The target is an archaeal fibrillarin-like rRNA/tRNA 2'-O-methyltransferase, an enzyme that methylates ribose in RNA.

Target sequence: MADVRFLTDRVKLEGRRAFTFSIWGDVPVYGERYYETEGGTWREWNPSRSKLAAYLLKGGTIFPFAERNSVLYLGVAQGTTASHISDICVGGQIYGVEISPEAIRKFTALSTVRRNLYPILADAARPESYADLLPPKVEIIYQDIAQKNQVDILLKNSSLFLKKDGLAYLMLKARSVDVTAPADRIYSKVRRRLLDVFEILDERSLKPYSIGHRAFVLRRL

Starting binder, 66 residues: SRLYRMYEALKEVYPVHYGRFRRFYRAGDYDEAMVMLRSLARIFEKGAELIVAIEEEERRTGVKLR

Predicted starting complex, target first:
């Protein structure tokens, strides 16, 4: 009893393990462990493969994903984390932007079963190129792009697509922003840029699951 | 070639969006159906851009990319 905690009807924590409840039937997605039940499948949410799982298991307290939310996922790759968000936002939409044709093909295959996943082959640094593929605004932006300009990418996409008071996740890799500066200086500069547009709701190191990464959870002002 | 691989990836994205358009339209969810129609139009525009780029590269190098 004490080892099981539900964050939502579709997300539970058991000790140091996290799970999402899938109705899609296409398990496993990335070799994860799973447990079938009547009505669906609890999929283990691996924090070594998903920075969002790492955030939760590091004690992250902000979890806005609701059943009907729309999510813009920047840097969706093959869709590991997006598949778990797909379990949660079952009546919503997850728009996955990815520039790699190899990665987007795998994400597209996933989307043939998980009908709330929407593949977009595009460069997240040029959000105007996919603006007409999205609803006017989304409730959540999730960004996991390890590029020098990752903060610029988030600011530009948020200005165009994030609802006022909407939430953004930035999975920041400091070394990708600046190869040589001390990490604390990088974080300070990033915070100042983010505070012009966002309130910072939570900030958390993802060590040991994703060394060199820090999660920022933000609310658009 | 990268250009050709991008074109092949679009051919895989197209049926997903088309299938969703059909589903929304039949359900009377016309706002969602319109989003899918716009996405299909964008996919065709990007496909045309890739075909032009492929033809230009083949003309420039003399090498077929397919």

The site on the target spans a helix carrying Pro101, Arg105 and Ser111, a loop containing Arg115, a strand from Leu117 to Leu121, and a helical patch around Leu133.

All structures and outcomes here come from a model's predictions, not from experiments. Each design is built from and compared with the best one so far, called the parent.

## Design 1: R5A

Arg5, on the binder's first helix, rests against the target's Pro101 and forms a salt bridge with Glu102. The predicted affinity with R5A roughly equals that of the parent, which stays in place. Alanine still meets Pro101, so the lost salt bridge seems to be worth little.

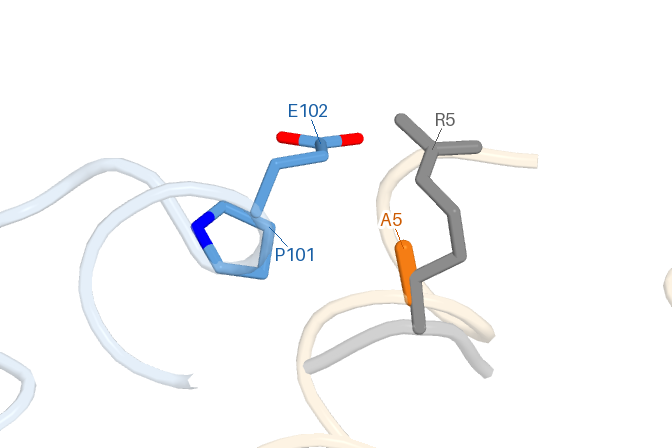
R5A beside Pro101 and Glu102, with the old side chain in gray, the new one in orange and target residues in blue. Throughout, dashed lines are the polar contacts of just the one model drawn; the text goes by what most predictions agree on, which may be fewer bonds.

## Design 2: F24R

Phe24, further along the binder's first helix, only grazes the target's Tyr118. With F24R, the binder is predicted to bind far less avidly, and the substitution is dropped. No reliable bound arrangement emerges. One possibility is that another positive charge is unwelcome in a region that already brings binder arginines close to the target's Arg115.

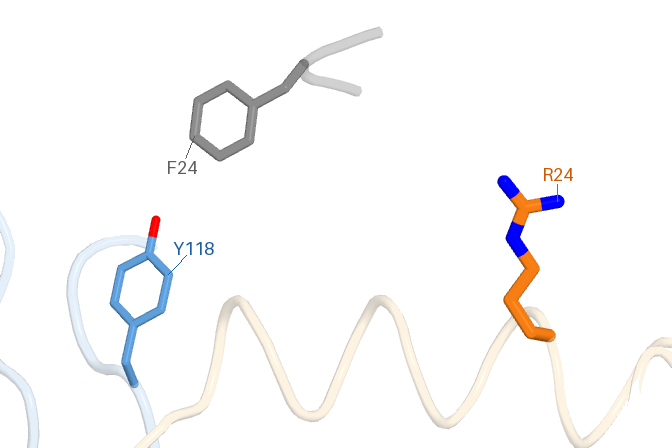
F24R laid onto the parent's pose, beside the target's Tyr118.

## Design 3: K46M

Lys46, on the binder's second helix, hydrogen-bonds to the target backbone at Leu121. What K46M does, basically, is boost predicted binding by a large margin, making this the new parent. Methionine gives up the hydrogen bond and settles against the target's Leu133. A flexible, nonpolar side chain probably suits this greasy patch better than a charge that is costly to pull out of water.

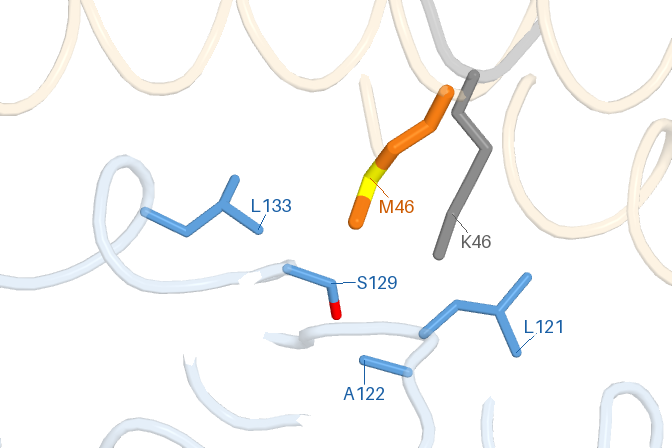
K46M with the target's Leu121, Ala122, Ser129 and Leu133.

## Design 4: R5L + L10V

On the binder's first helix, Arg5 contacts the target's Pro101 and Glu102, while Leu10 just brushes its Leu121. The computed verdict on R5L + L10V is strongly unfavorable, so neither is kept. Leu5 retains Pro101 without the salt bridge, and Val10 still brushes Leu121. These contacts don't explain the drop. Valine's poor fit in helices could matter, but this pair cannot assign blame.

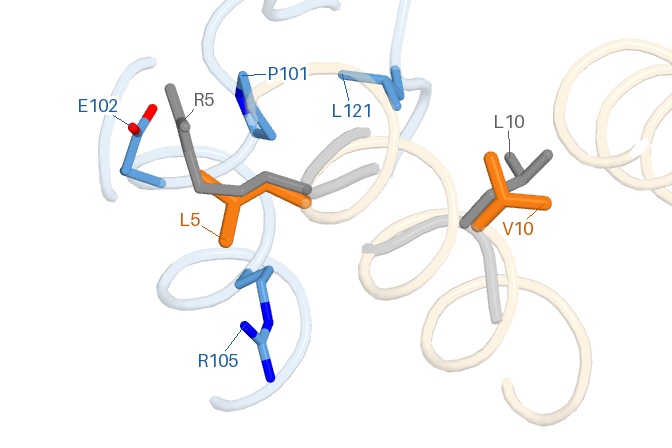
R5L + L10V with the target's Pro101, Glu102, Arg105 and Leu121.

## Design 5: R5A

R5A returns, now alongside Met46, again replacing the arginine that touches the target's Pro101 and Glu102. The modelled affinity about matches the parent's, and the parent stands. As before, alanine keeps the Pro101 contact and the salt bridge appears dispensable.

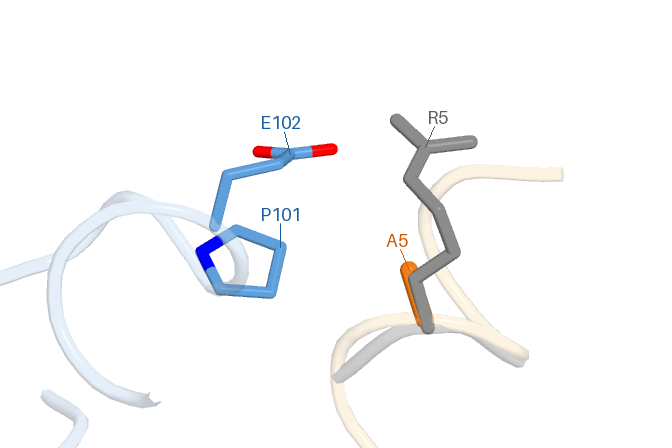
R5A near the target's Pro101 and Glu102.

## Design 6: R20V

Arg20, on the binder's first helix, hydrogen-bonds to the target backbone at Ser111, Arg115 and Leu117, and lies against Arg115 and Tyr118. With R20V, the binder is expected to hold the target far less tightly, so Arg20 stays. The variant cannot be placed with confidence. Arginine can donate hydrogen bonds to several backbone carbonyls at once, and a short, nonpolar valine likely removes that anchor.

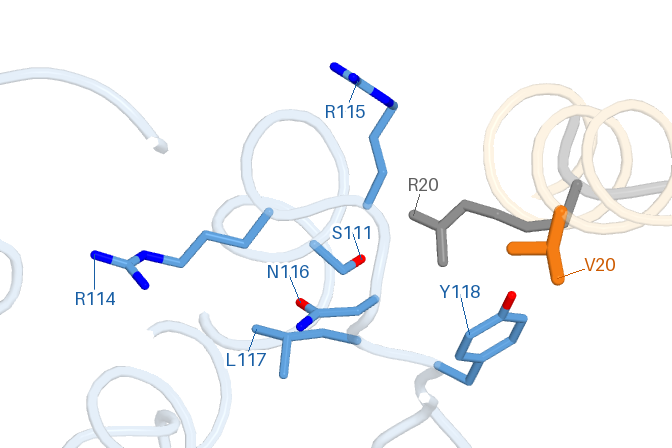
R20V laid onto the parent's pose, with the target's Ser111 and Arg114 through Tyr118.

## Design 7: R5A + L10N

This pair replaces the binder's Arg5, which meets the target's Pro101 and Glu102, and Leu10, which hardly reaches the target's Leu121. What R5A + L10N does is improve predicted binding, and both substitutions carry forward. Ala5 sits on Pro101, and Asn10 makes only glancing contact with Leu121. Since R5A alone is neutral on the same parent, L10N probably supplies the gain, though the contacts don't show why.

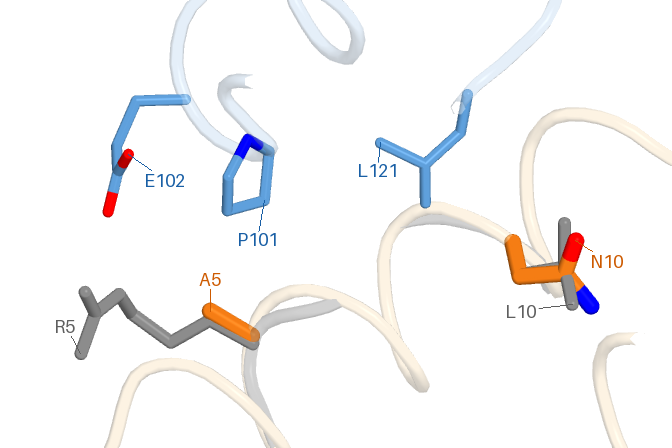
R5A + L10N with the target's Pro101, Glu102 and Leu121.

## Design 8: A9I + R23Q

On the binder's first helix, Ala9 nestles against the target's Pro101 and Arg105, and Arg23 leans on the target's like-charged Arg115. For A9I + R23Q, the call on predicted binding is heavily unfavorable, and the pair is discarded.

Ile9 adds contacts with the target's Ile104 and Leu121, and Gln23 hydrogen-bonds to Arg115. Elsewhere, the binder's Met6 gains Leu121, while its Glu12 and Met46 lose their packing against the target's Arg105 and Tyr130, respectively. Bulky isoleucine may be nudging the binder out of position, although either substitution could contribute. New contacts do not guarantee a better fit.

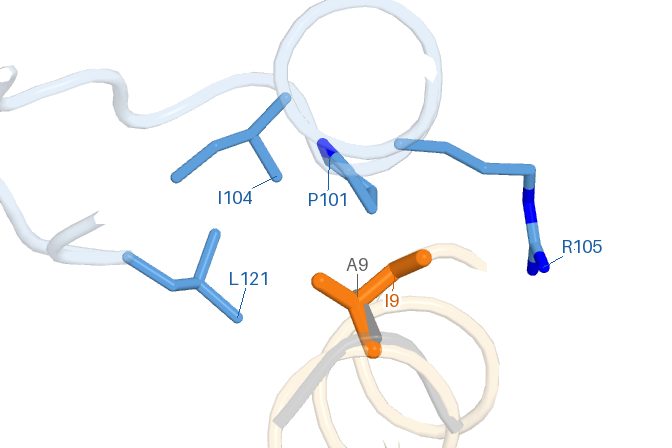
A9I among the target's Pro101, Ile104, Arg105 and Leu121.

## Design 9: E12K + M36A

Glu12, on the binder's first helix, forms a salt bridge with the target's Arg105. Met36, on the second, covers the target's Tyr118. The predicted affinity conferred by E12K + M36A trails far behind that of the parent, which is retained. No convincing complex emerges. Lysine would turn attraction to Arg105 into repulsion, and alanine would leave Tyr118 less covered, so either or both could be responsible.

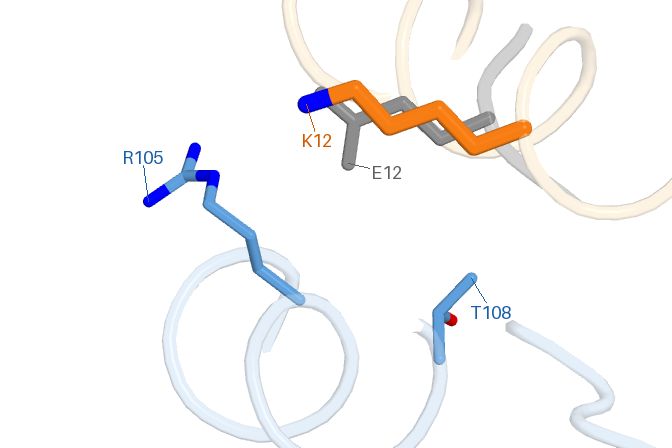
E12K beside the target's Arg105 and Thr108.

## Design 10: H17Y

His17, on the binder's first helix, touches the target's Pro119 and hydrogen-bonds to its backbone. With H17Y, the binder is predicted to bind more avidly, and this design becomes the parent. Tyrosine preserves both interactions and also reaches the target's Tyr118. The larger ring's coverage of the strand seems to outweigh the loss of contacts from the binder's Ser39 and Met46 to the target's Leu133 and Tyr130, respectively.

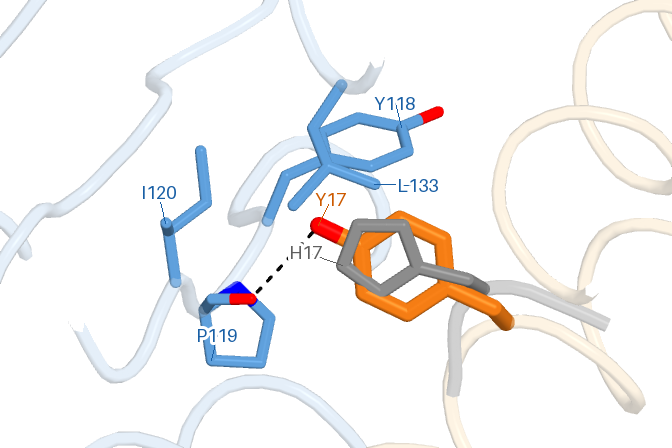
H17Y with the target's Tyr118, Pro119, Ile120 and Leu133.

## Design 11: R23Q

The binder's Arg23 lies against the target's Arg115, putting two positive charges close together. R23Q basically leaves predicted binding as it was and is not adopted. Gln23 only skims Arg115, so any relief from repulsion may be offset by lost packing. This points to A9I as the trouble in design 8, though the parent has since changed.

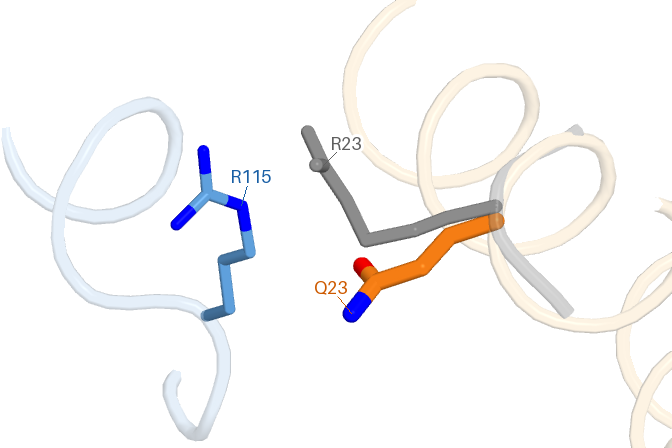
R23Q beside the target's Arg115.

## Design 12: A5G

The binder's Ala5 sets its methyl group on the target's Pro101. The computed effect of A5G on binding is roughly neutral, and alanine stays. Glycine all but loses the contact, suggesting that it contributes little.

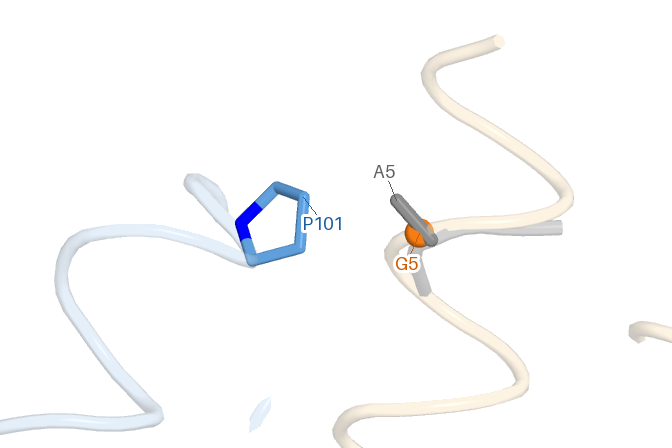
A5G beside the target's Pro101.

## Design 13: M6Y + A9E

Met6 and Ala9, on the binder's first helix, both touch the target's Pro101, and Ala9 also meets its Arg105. The affinity expected from M6Y + A9E falls far below the parent's, so both are rejected. The model finds no dependable placement. Glutamate might seem a natural partner for Arg105, but like isoleucine it may be too large for position 9. The bulky Tyr6 could also be at fault.

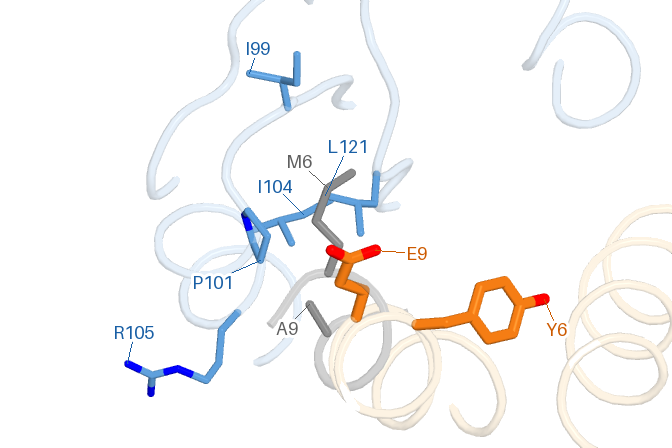
M6Y + A9E with the target's Ile99, Pro101, Ile104, Arg105 and Leu121.

## Design 14: Y7R

Tyr7, on the binder's first helix, has no lasting contact with the target. With Y7R, the binder is predicted to bind much as before, and the parent is unchanged. Arginine finds no steady partner either, presumably because this position lies outside the interface.

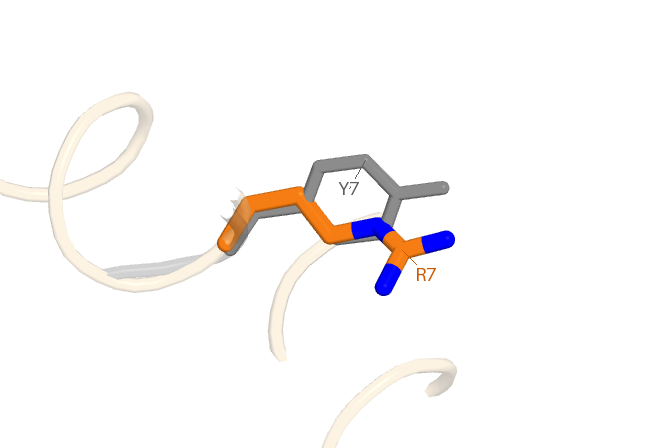
Y7R, with no target residue close enough to be drawn.

## Design 15: A5L

Here the binder's Ala5, resting on the target's Pro101, becomes leucine. A5L leaves modelled binding essentially unchanged and is not kept. Leucine touches the same proline, with no apparent benefit from its size. That tolerance makes L10V the likelier cause of the drop in design 4, albeit on a different parent.

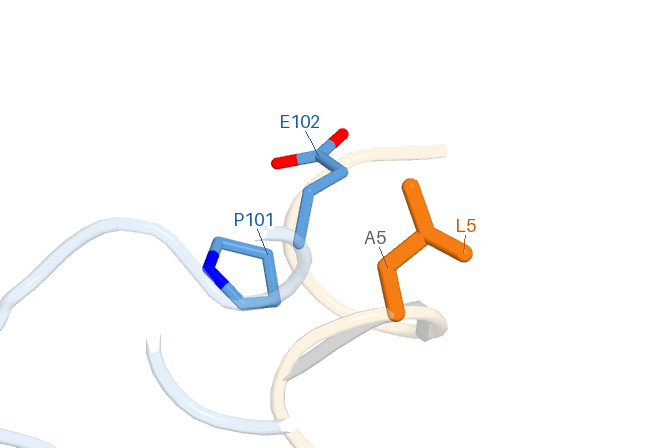
A5L near the target's Pro101 and Glu102.

## Design 16: F24V

The binder's Phe24, in faint contact with the target's Tyr118, becomes valine. The call on predicted binding for F24V is neutral, and Phe24 remains. Valine makes no steady target contact, so the ring appears unnecessary. The penalty for F24R therefore probably comes from introducing arginine.

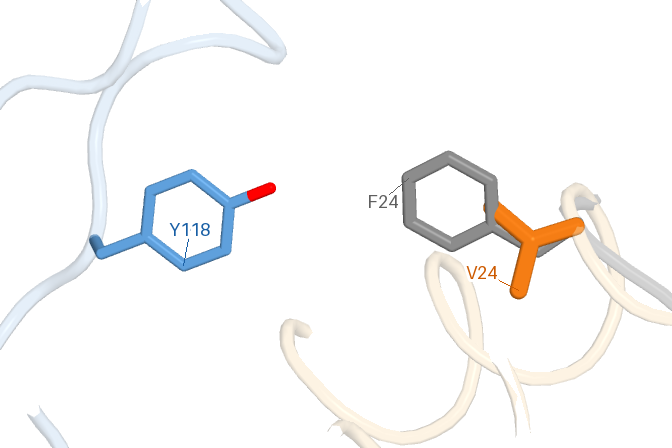
F24V beside the target's Tyr118.

## What the target wants

Design 10 ranks highest. It carries R5A + L10N + H17Y + K46M and is predicted to bind far better than the starting binder, with a confidently modelled interface.

Its sequence: SRLYAMYEANKEVYPVYYGRFRRFYRAGDYDEAMVMLRSLARIFEMGAELIVAIEEEERRTGVKLR

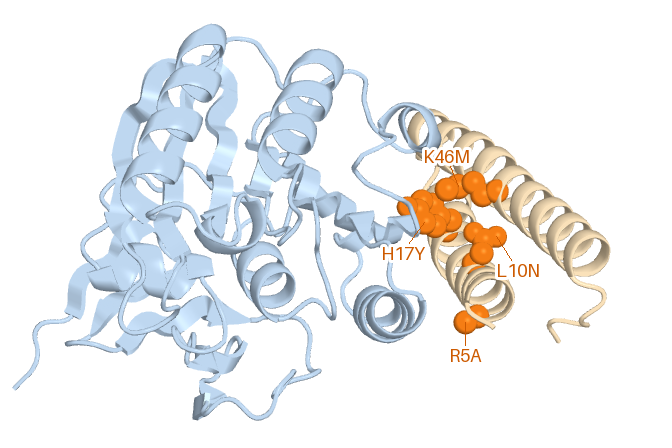
The whole final complex, with the target in pale blue, the binder in pale orange and the binder's Ala5, Asn10, Tyr17 and Met46 side chains as orange spheres.

At the center of the interface, the predictions favor arginine at binder position 20, hydrogen-bonding to the target backbone at Ser111, Arg114, Arg115 and Leu117. They prefer tyrosine to histidine at 17, covering the target's Tyr118 and Pro119 along with the binder's Val13, Val16 and Met36. At 46 they strongly prefer nonpolar methionine to lysine, joining the binder's Arg42 and Ile43 around the target's Leu133. Asparagine appears best among the residues tried at binder position 10, for reasons that remain unclear.

Evidence from paired substitutions is less direct, but it favors keeping the binder's small Ala9 and flexible Met6 against the target's Pro101, its acidic Glu12 opposite Arg105, and its Met36 on Tyr118. Binder positions 5, 7 and 23 tolerate the replacements tried. The predictions argue against removing Arg20 or placing arginine at 24 and, more tentatively, against bulk at 9, valine at 10 and a positive charge at 12.